The target was an iron chaperone from Terrimonas ferruginea. Its binding site spanned strands, loops and adjoining helices, with an aromatic patch bordered by lysines and arginines.

Target sequence: MAFTSIDAYIASCAAEHKEGLEQMRQIIRKAAPGAEEVISYAMPTFRLNDRNLIHFAANKNHIGLYPGPGVIEEFAAETTAYNGSKGSIHFPYDKALPKTLITRMVKAGIRRNEERAAKRAKK

Starting antibody Fv: VH: QVQLQQSGAELMKPGASVKISCKATGYDFDDHDIAWVKQRPGHGLEWIGEIRLYSGKTNYNEKFKGKATFTADTSSNTAYMQLSSLTSEDSAVYYCARDEDEIFIMEYWGQGTTLTVSS VL: DIQMTQTTSSLSASLGDRVTISCRASQDVGFLLNWYQQKPDGTVKLLIYYTSALASGVPSRFSGSGSGTDYSLTISNLEQEDIATYFCQQNEGRRVTFGGGTKLEIK

A model of the two together, with the target as the first chain:
Amino acid sequence: MAFTSIDAYIASCAAEHKEGLEQMRQIIRKAAPGAEEVISYAMPTFRLNDRNLIHFAANKNHIGLYPGPGVIEEFAAETTAYNGSKGSIHFPYDKALPKTLITRMVKAGIRRNEERAAKRAKK
Amino acid sequence: QVQLQQSGAELMKPGASVKISCKATGYDFDDHDIAWVKQRPGHGLEWIGEIRLYSGKTNYNEKFKGKATFTADTSSNTAYMQLSSLTSEDSAVYYCARDEDEIFIMEYWGQGTTLTVSS
Amino acid sequence: DIQMTQTTSSLSASLGDRVTISCRASQDVGFLLNWYQQKPDGTVKLLIYYTSALASGVPSRFSGSGSGTDYSLTISNLEQEDIATYFCQQNEGRRVTFGGGTKLEIK
Repeated sequence: MAFTSIDAYIASCAAEHKEGLEQMRQIIRKAAPGAEEVISYAMPTFRLNDRNLIHFAANKNHIGLYPGPGVIEEFAAETTAYNGSKGSIHFPYDKALPKTLITRMVKAGIRRNEERAAKRAKK
Repeated sequence: QVQLQQSGAELMKPGASVKISCKATGYDFDDHDIAWVKQRPGHGLEWIGEIRLYSGKTNYNEKFKGKATFTADTSSNTAYMQLSSLTSEDSAVYYCARDEDEIFIMEYWGQGTTLTVSS
Repeated sequence: DIQMTQTTSSLSASLGDRVTISCRASQDVGFLLNWYQQKPDGTVKLLIYYTSALASGVPSRFSGSGSGTDYSLTISNLEQEDIATYFCQQNEGRRVTFGGGTKLEIK
């Protein structure tokens, strides 16, 4: 099913997962106050400067956070406790979200996003 | 209208090297990654690796380290893959694709370059 | 690496048929599963991403489903232009990997 909003996406999720998903949304929203909430690639997405900034998703056993591979690499030493991929970090539903770590990752994504936007504007 | 245009087919002898090009148009070349994919009959598709054009960083599948080398020329919006020490196992079609770095979707592909390595 | 298996390497079907192509991952890929179409001339295009989302310009007769380790691509009302090889691809693991492909032919 294609969702048109993060609200609709979270409403469709299993009841026991909704609180964690909303917490993730709020952490990102607070860290990125200028970003627009959309659905992109079928996932909750925050956009900034006409580019996707970060995604998150309800996976079977975890919340997936997709901050981009540059951010994953930057935080590799600090995220060894979590499973992930070259583009994602997995947060199990049964553990509290590390708010400070996620905030720092979002802000790193913002810096990279703004650097790209500034480079494009100067051209 | 994103397009990736690859160089033409190559016929090479064992032990030689070859460089395949992938010219990008229709988007800001520096903002995306280029992935390279090998297709041999009977072996399906194999991801060779990628180059991040923003930073120049490369990431290779371990199987292809020492075989493949990625470079790019941002002034011509062209990515390159060099294959060294060619053997008959390198005979394949090679694709470049634009890889969306946040979720690794290969939405745009080049037309493919056929490499034949024979004595 | 996550191994992707398409156990059916070749499939024949009639025009108008409903066809299902299966893909199995060696471990949970968390819906990070894409489908590609490779036409006989070698051109490749994205059909489905994130298990079930249709790429731009893909006809609605294509659909994807699955979870965990088991995924499928369904083509309803098979048409002549659907002659192609279909590959699944995961991007949950450290490295991108593809299934071996399923060649679809019209009988």

All structures and outcomes were computational predictions, and no effect on binding was measured experimentally. Numbering is sequential along each chain. Antibody residues are marked heavy-chain or light-chain, and unmarked residues are the target's. Each mutant was built on and compared with the baseline, the best design up to that point.

The first mutant combined heavy-chain D99E and light-chain E92Y. The original aspartate formed a salt bridge with K86, while the light-chain glutamate hydrogen-bonded to S85 and H90. The pair ranked better and became the baseline. The tyrosine lay against S85 and H90 and made a backbone-to-backbone hydrogen bond with K86, whereas heavy-chain E99 had no lasting contact. Aromatic packing may have helped, though neither change was tested alone.

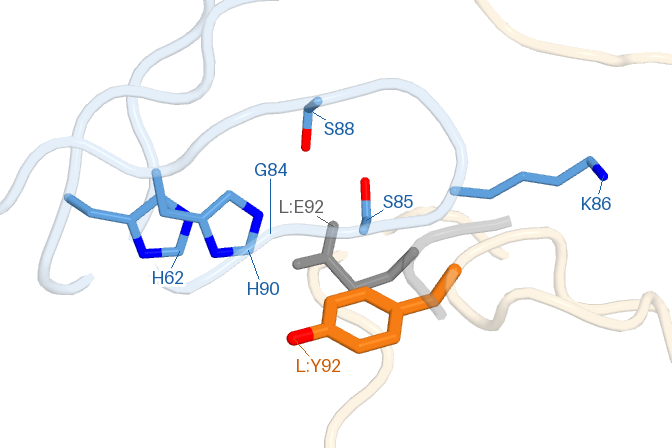
Light-chain E92Y near S85, K86 and H90, with the old side chain gray, the new one orange and target residues blue. These views use one predicted model apiece and draw its polar contacts as dashes; only those that persist from model to model count as bonds in the text.

Light-chain N91D put a negative charge on a residue that only grazed K86. This mutant ranked worse. The aspartate found no steady partner, and light-chain Y92 lost its packing against S85. An unpaired charge may have unsettled the loop.

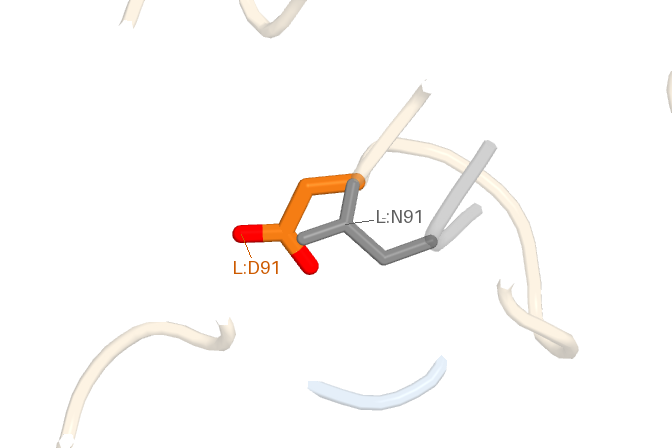
Light-chain N91D, with no target residue close enough to draw.

Light-chain Y92K replaced the ring resting on S85 and H90, and it ranked worse. Lysine kept the S85 contact and the backbone bond to K86 but lost H90, suggesting that packing against this histidine was part of the tyrosine's value.

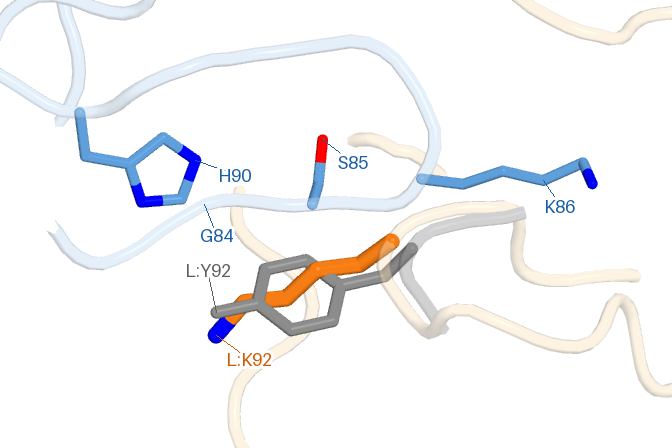
Light-chain Y92K beside S85, K86 and H90.

In the third heavy-chain binding loop, E102F replaced a glutamate that touched and hydrogen-bonded to H55. The result ranked better and was carried forward. Phenylalanine kept contact with H55 and also reached N52, L53, P67 and G68. Covering this patch with a nonpolar ring probably outweighed the lost hydrogen bond.

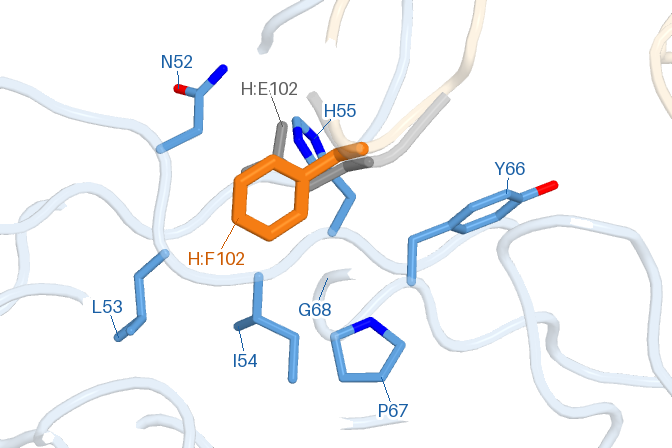
Heavy-chain E102F among N52, L53, H55, P67 and G68.

Heavy-chain D101E, heavy-chain I103T and light-chain G30D came together. The aspartate had paired with R116, the isoleucine had rested on M43, H55 and Y66, and the glycine's backbone had bonded to N59. This mutant ranked better, and all three changes entered the baseline. The longer glutamate bridged to both R51 and R116, and light-chain D30 hydrogen-bonded to N59 and H62. Threonine only brushed M43 and Y66, so the polar gains may have offset lost packing.

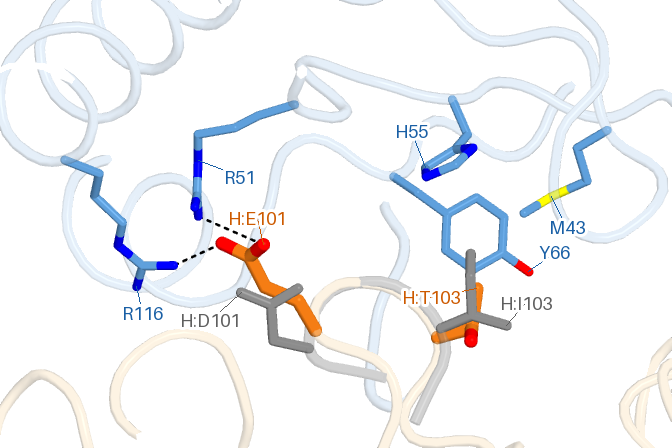
Heavy-chain I103T and D101E with target residues M43, R51, H55, Y66 and R116.

Heavy-chain F102N removed the ring from the patch around H55, while light-chain L32V shortened a leucine that skimmed Y66 and S85. Together they ranked worse. Asparagine hydrogen-bonded to H55 and the N52 backbone but gave up L53, P67 and G68, and valine made little contact. The smaller covered surface was a likely cause.

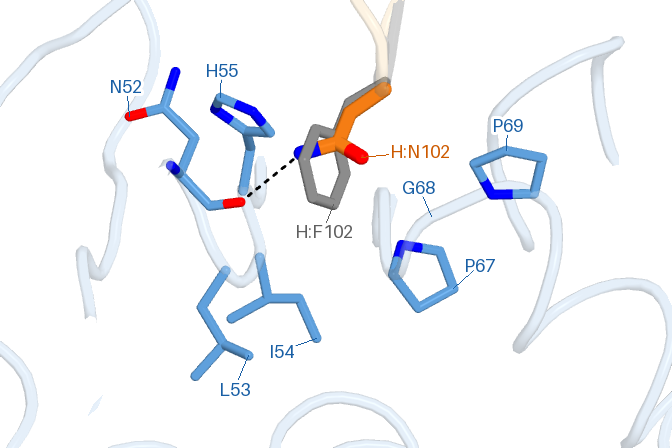
Heavy-chain F102N near N52, L53, H55, P67 and G68.

The next mutant carried heavy-chain E101Y, light-chain Y49E and light-chain Y50D. The old residues, respectively, bridged to R51 and R116, leaned on Y41, and hydrogen-bonded to N59. It ranked far worse. The antibody shifted on the target, with the new tyrosine bonding to the Y66 and G68 backbones and lying against G68, P69, I72 and G87. Neither new acid held a contact, and heavy-chain D31 lost its salt bridges. The new packing apparently could not repay these losses.

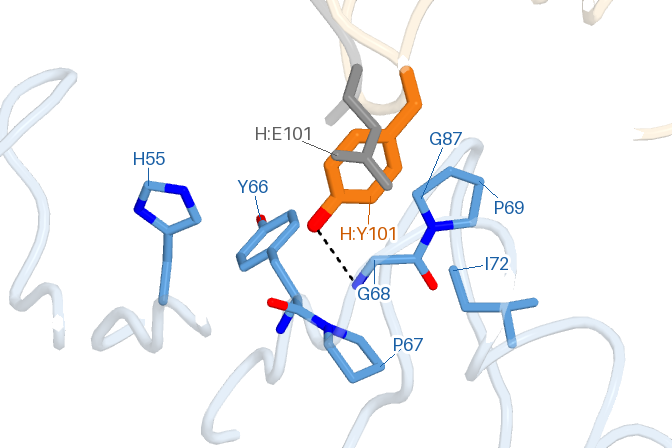
Heavy-chain E101Y near Y66, G68, P69 and I72, with the old binder laid onto the new pose.

Heavy-chain I34M and light-chain R95P changed residues with no steady target contact, and the accompanying light-chain L32H changed the leucine beside Y66 and S85. The mutant ranked about the same, so the baseline stayed. Histidine hydrogen-bonded to Y66, but light-chain R94 came close to the like-charged K86. Gains and costs may have cancelled.

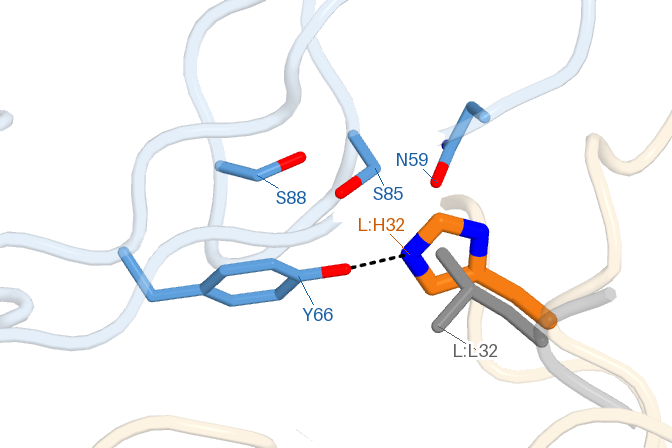
Light-chain L32H with N59, Y66, S85 and S88.

Heavy-chain T103V, heavy-chain F104W and light-chain Y92N followed. The threonine had lightly touched M43 and Y66, the phenylalanine had covered P69, K86 and G87, and the tyrosine had rested on S85 and H90. This combination ranked far worse. Valine settled against Y41, M43 and Y66, but tryptophan lost P69, and asparagine scarcely reached S85 and H90 and lacked the K86 backbone bond. Either aromatic replacement could have been responsible.

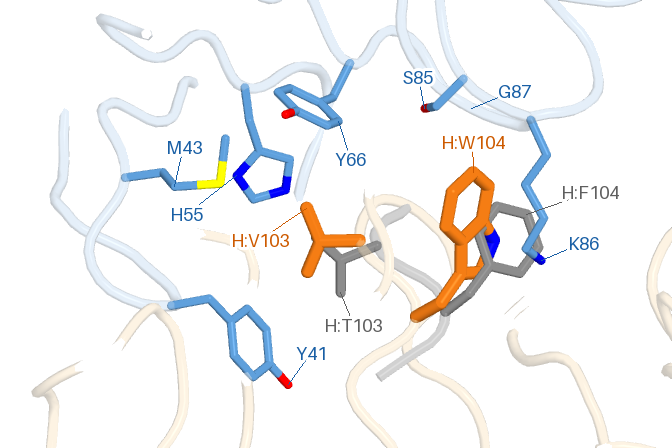
Heavy-chain F104W and T103V with target residues Y41, M43, Y66, K86 and G87.

Another mutant joined heavy-chain Y54F, light-chain Y49T and light-chain N91G, at residues that touched R116, Y41 and, faintly, K86. It ranked far worse than the baseline. Although phenylalanine contacted E115, R116 and K119, threonine hardly reached Y41, heavy-chain E107 let go of Y41, and glycine made no steady contact. A looser hold on Y41 or a more flexible light-chain loop might explain the drop.

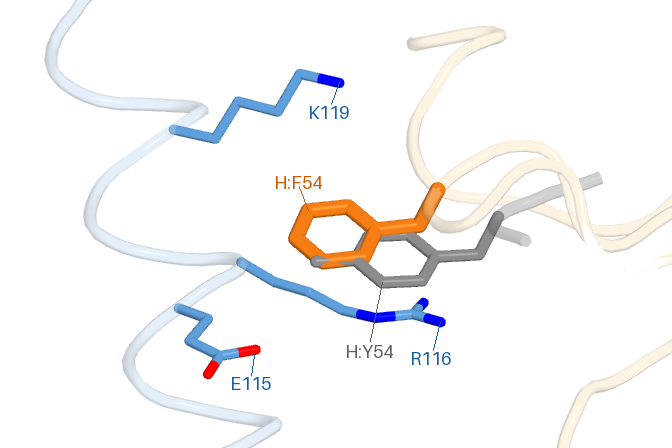
Heavy-chain Y54F beside E115, R116 and K119.

Heavy-chain D31Q neutralized an aspartate paired with R51 and R120. With it came light-chain G93W, at a glycine grazing K86, and light-chain R94Q, at an arginine with a backbone bond to K86. The three ranked worse. Both light-chain contacts survived, but heavy-chain Q31 merely lay against R116, making the lost salt bridges a plausible cause.

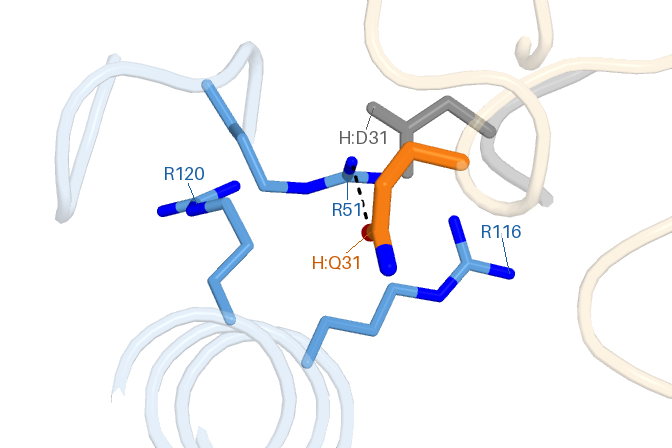
Heavy-chain D31Q near R51, R116 and R120.

Heavy-chain F102Y added a hydroxyl to the ring on the H55 patch, and light-chain G93D replaced the glycine near K86. The pair ranked worse. Tyrosine kept the packing and added hydrogen bonds to the N52 and L53 backbones, while aspartate still only brushed K86. These contacts did not explain the result.

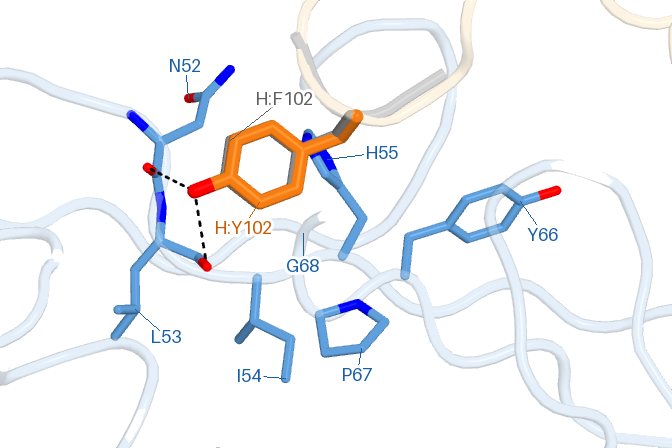
Heavy-chain F102Y among N52, L53, H55, P67 and G68.

Heavy-chain F102Q, light-chain D30G and light-chain Y92D altered the ring on the H55 patch, the acid bonded to N59 and H62, and the ring on S85 and H90. The design ranked far worse. Glutamine hydrogen-bonded to H55 and the L53 backbone but covered less of the patch, and glycine lost the aspartate's bonds. Light-chain D92 hydrogen-bonded to S85 and H90 without packing there. Polar contacts again seemed a poor substitute for rings.

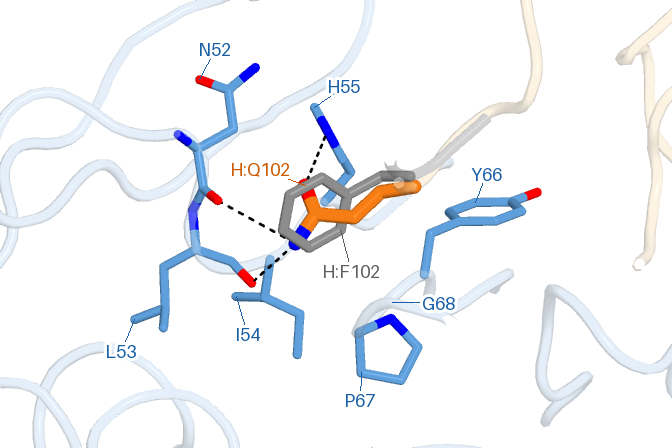
Heavy-chain F102Q near L53, H55, P67 and G68.

Light-chain N91D was retried on the current baseline, where the asparagine still grazed K86. This time it ranked far worse. The aspartate only skimmed S85. Heavy-chain D33 and heavy-chain E99 gained salt bridges to K86, while heavy-chain F104 lost P69 and G87, suggesting that the charge disturbed neighboring packing.

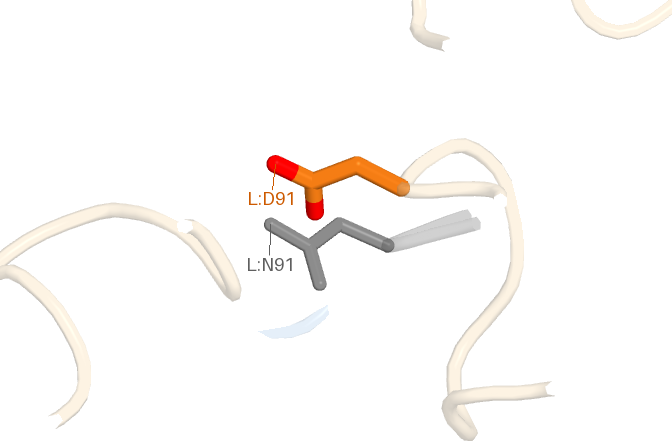
Light-chain N91D, with no target residue within drawing range.

Light-chain N91D, at that same asparagine near K86, was then paired with heavy-chain D33F, at an aspartate with no steady contact. The mutant ranked about level with the baseline and was not adopted. Phenylalanine lay against P69, which heavy-chain F104 again lost. Since the light-chain change alone had fared far worse, heavy-chain D33F appeared to compensate, perhaps by covering P69 or removing a negative charge.

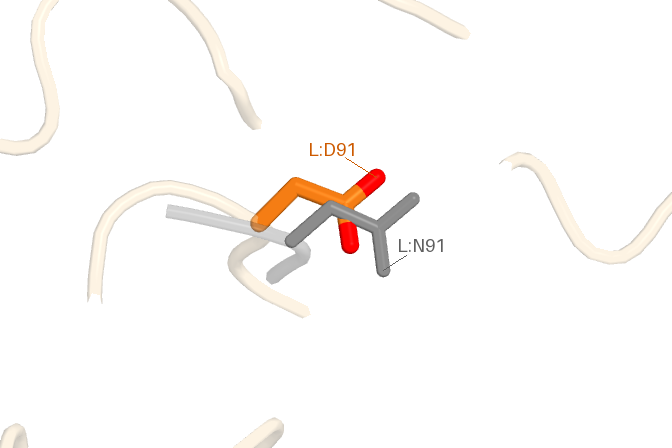
Light-chain N91D in the paired mutant, with no target residue near enough to show.

The best design ranked far better than the start. It carried heavy-chain D99E, D101E, E102F and I103T, together with light-chain G30D and E92Y.

Its sequence: VH: QVQLQQSGAELMKPGASVKISCKATGYDFDDHDIAWVKQRPGHGLEWIGEIRLYSGKTNYNEKFKGKATFTADTSSNTAYMQLSSLTSEDSAVYYCAREEEFTFIMEYWGQGTTLTVSS VL: DIQMTQTTSSLSASLGDRVTISCRASQDVDFLLNWYQQKPDGTVKLLIYYTSALASGVPSRFSGSGSGTDYSLTISNLEQEDIATYFCQQNYGRRVTFGGGTKLEIK

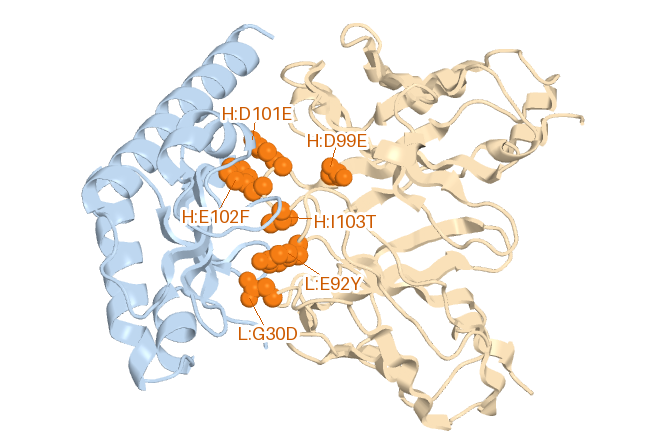
The whole final complex, with the target pale blue, the binder pale orange and side chains that differ from the start as orange spheres.

The predictions favored aromatic packing surrounded by well-matched charges. The clearest preferences were phenylalanine at heavy-chain 102, on the patch around H55, and tyrosine at light-chain 92, against S85 and H90. Combined changes also suggested keeping heavy-chain F104 on P69, K86 and G87, and light-chain Y49 on Y41. Acids at heavy-chain 28, 30, 31 and 101 complemented the basic cluster of R51, R116, K119, R120 and K123, while light-chain D30 hydrogen-bonded to N59 and H62. Heavy-chain E50 paired with K86, and heavy-chain R52 and heavy-chain K57 with E73, though these were never varied. The predictions disfavored mutants that traded the key rings for more polar side chains, neutralized heavy-chain D31, or placed aspartate at light-chain 91 without a compensating change.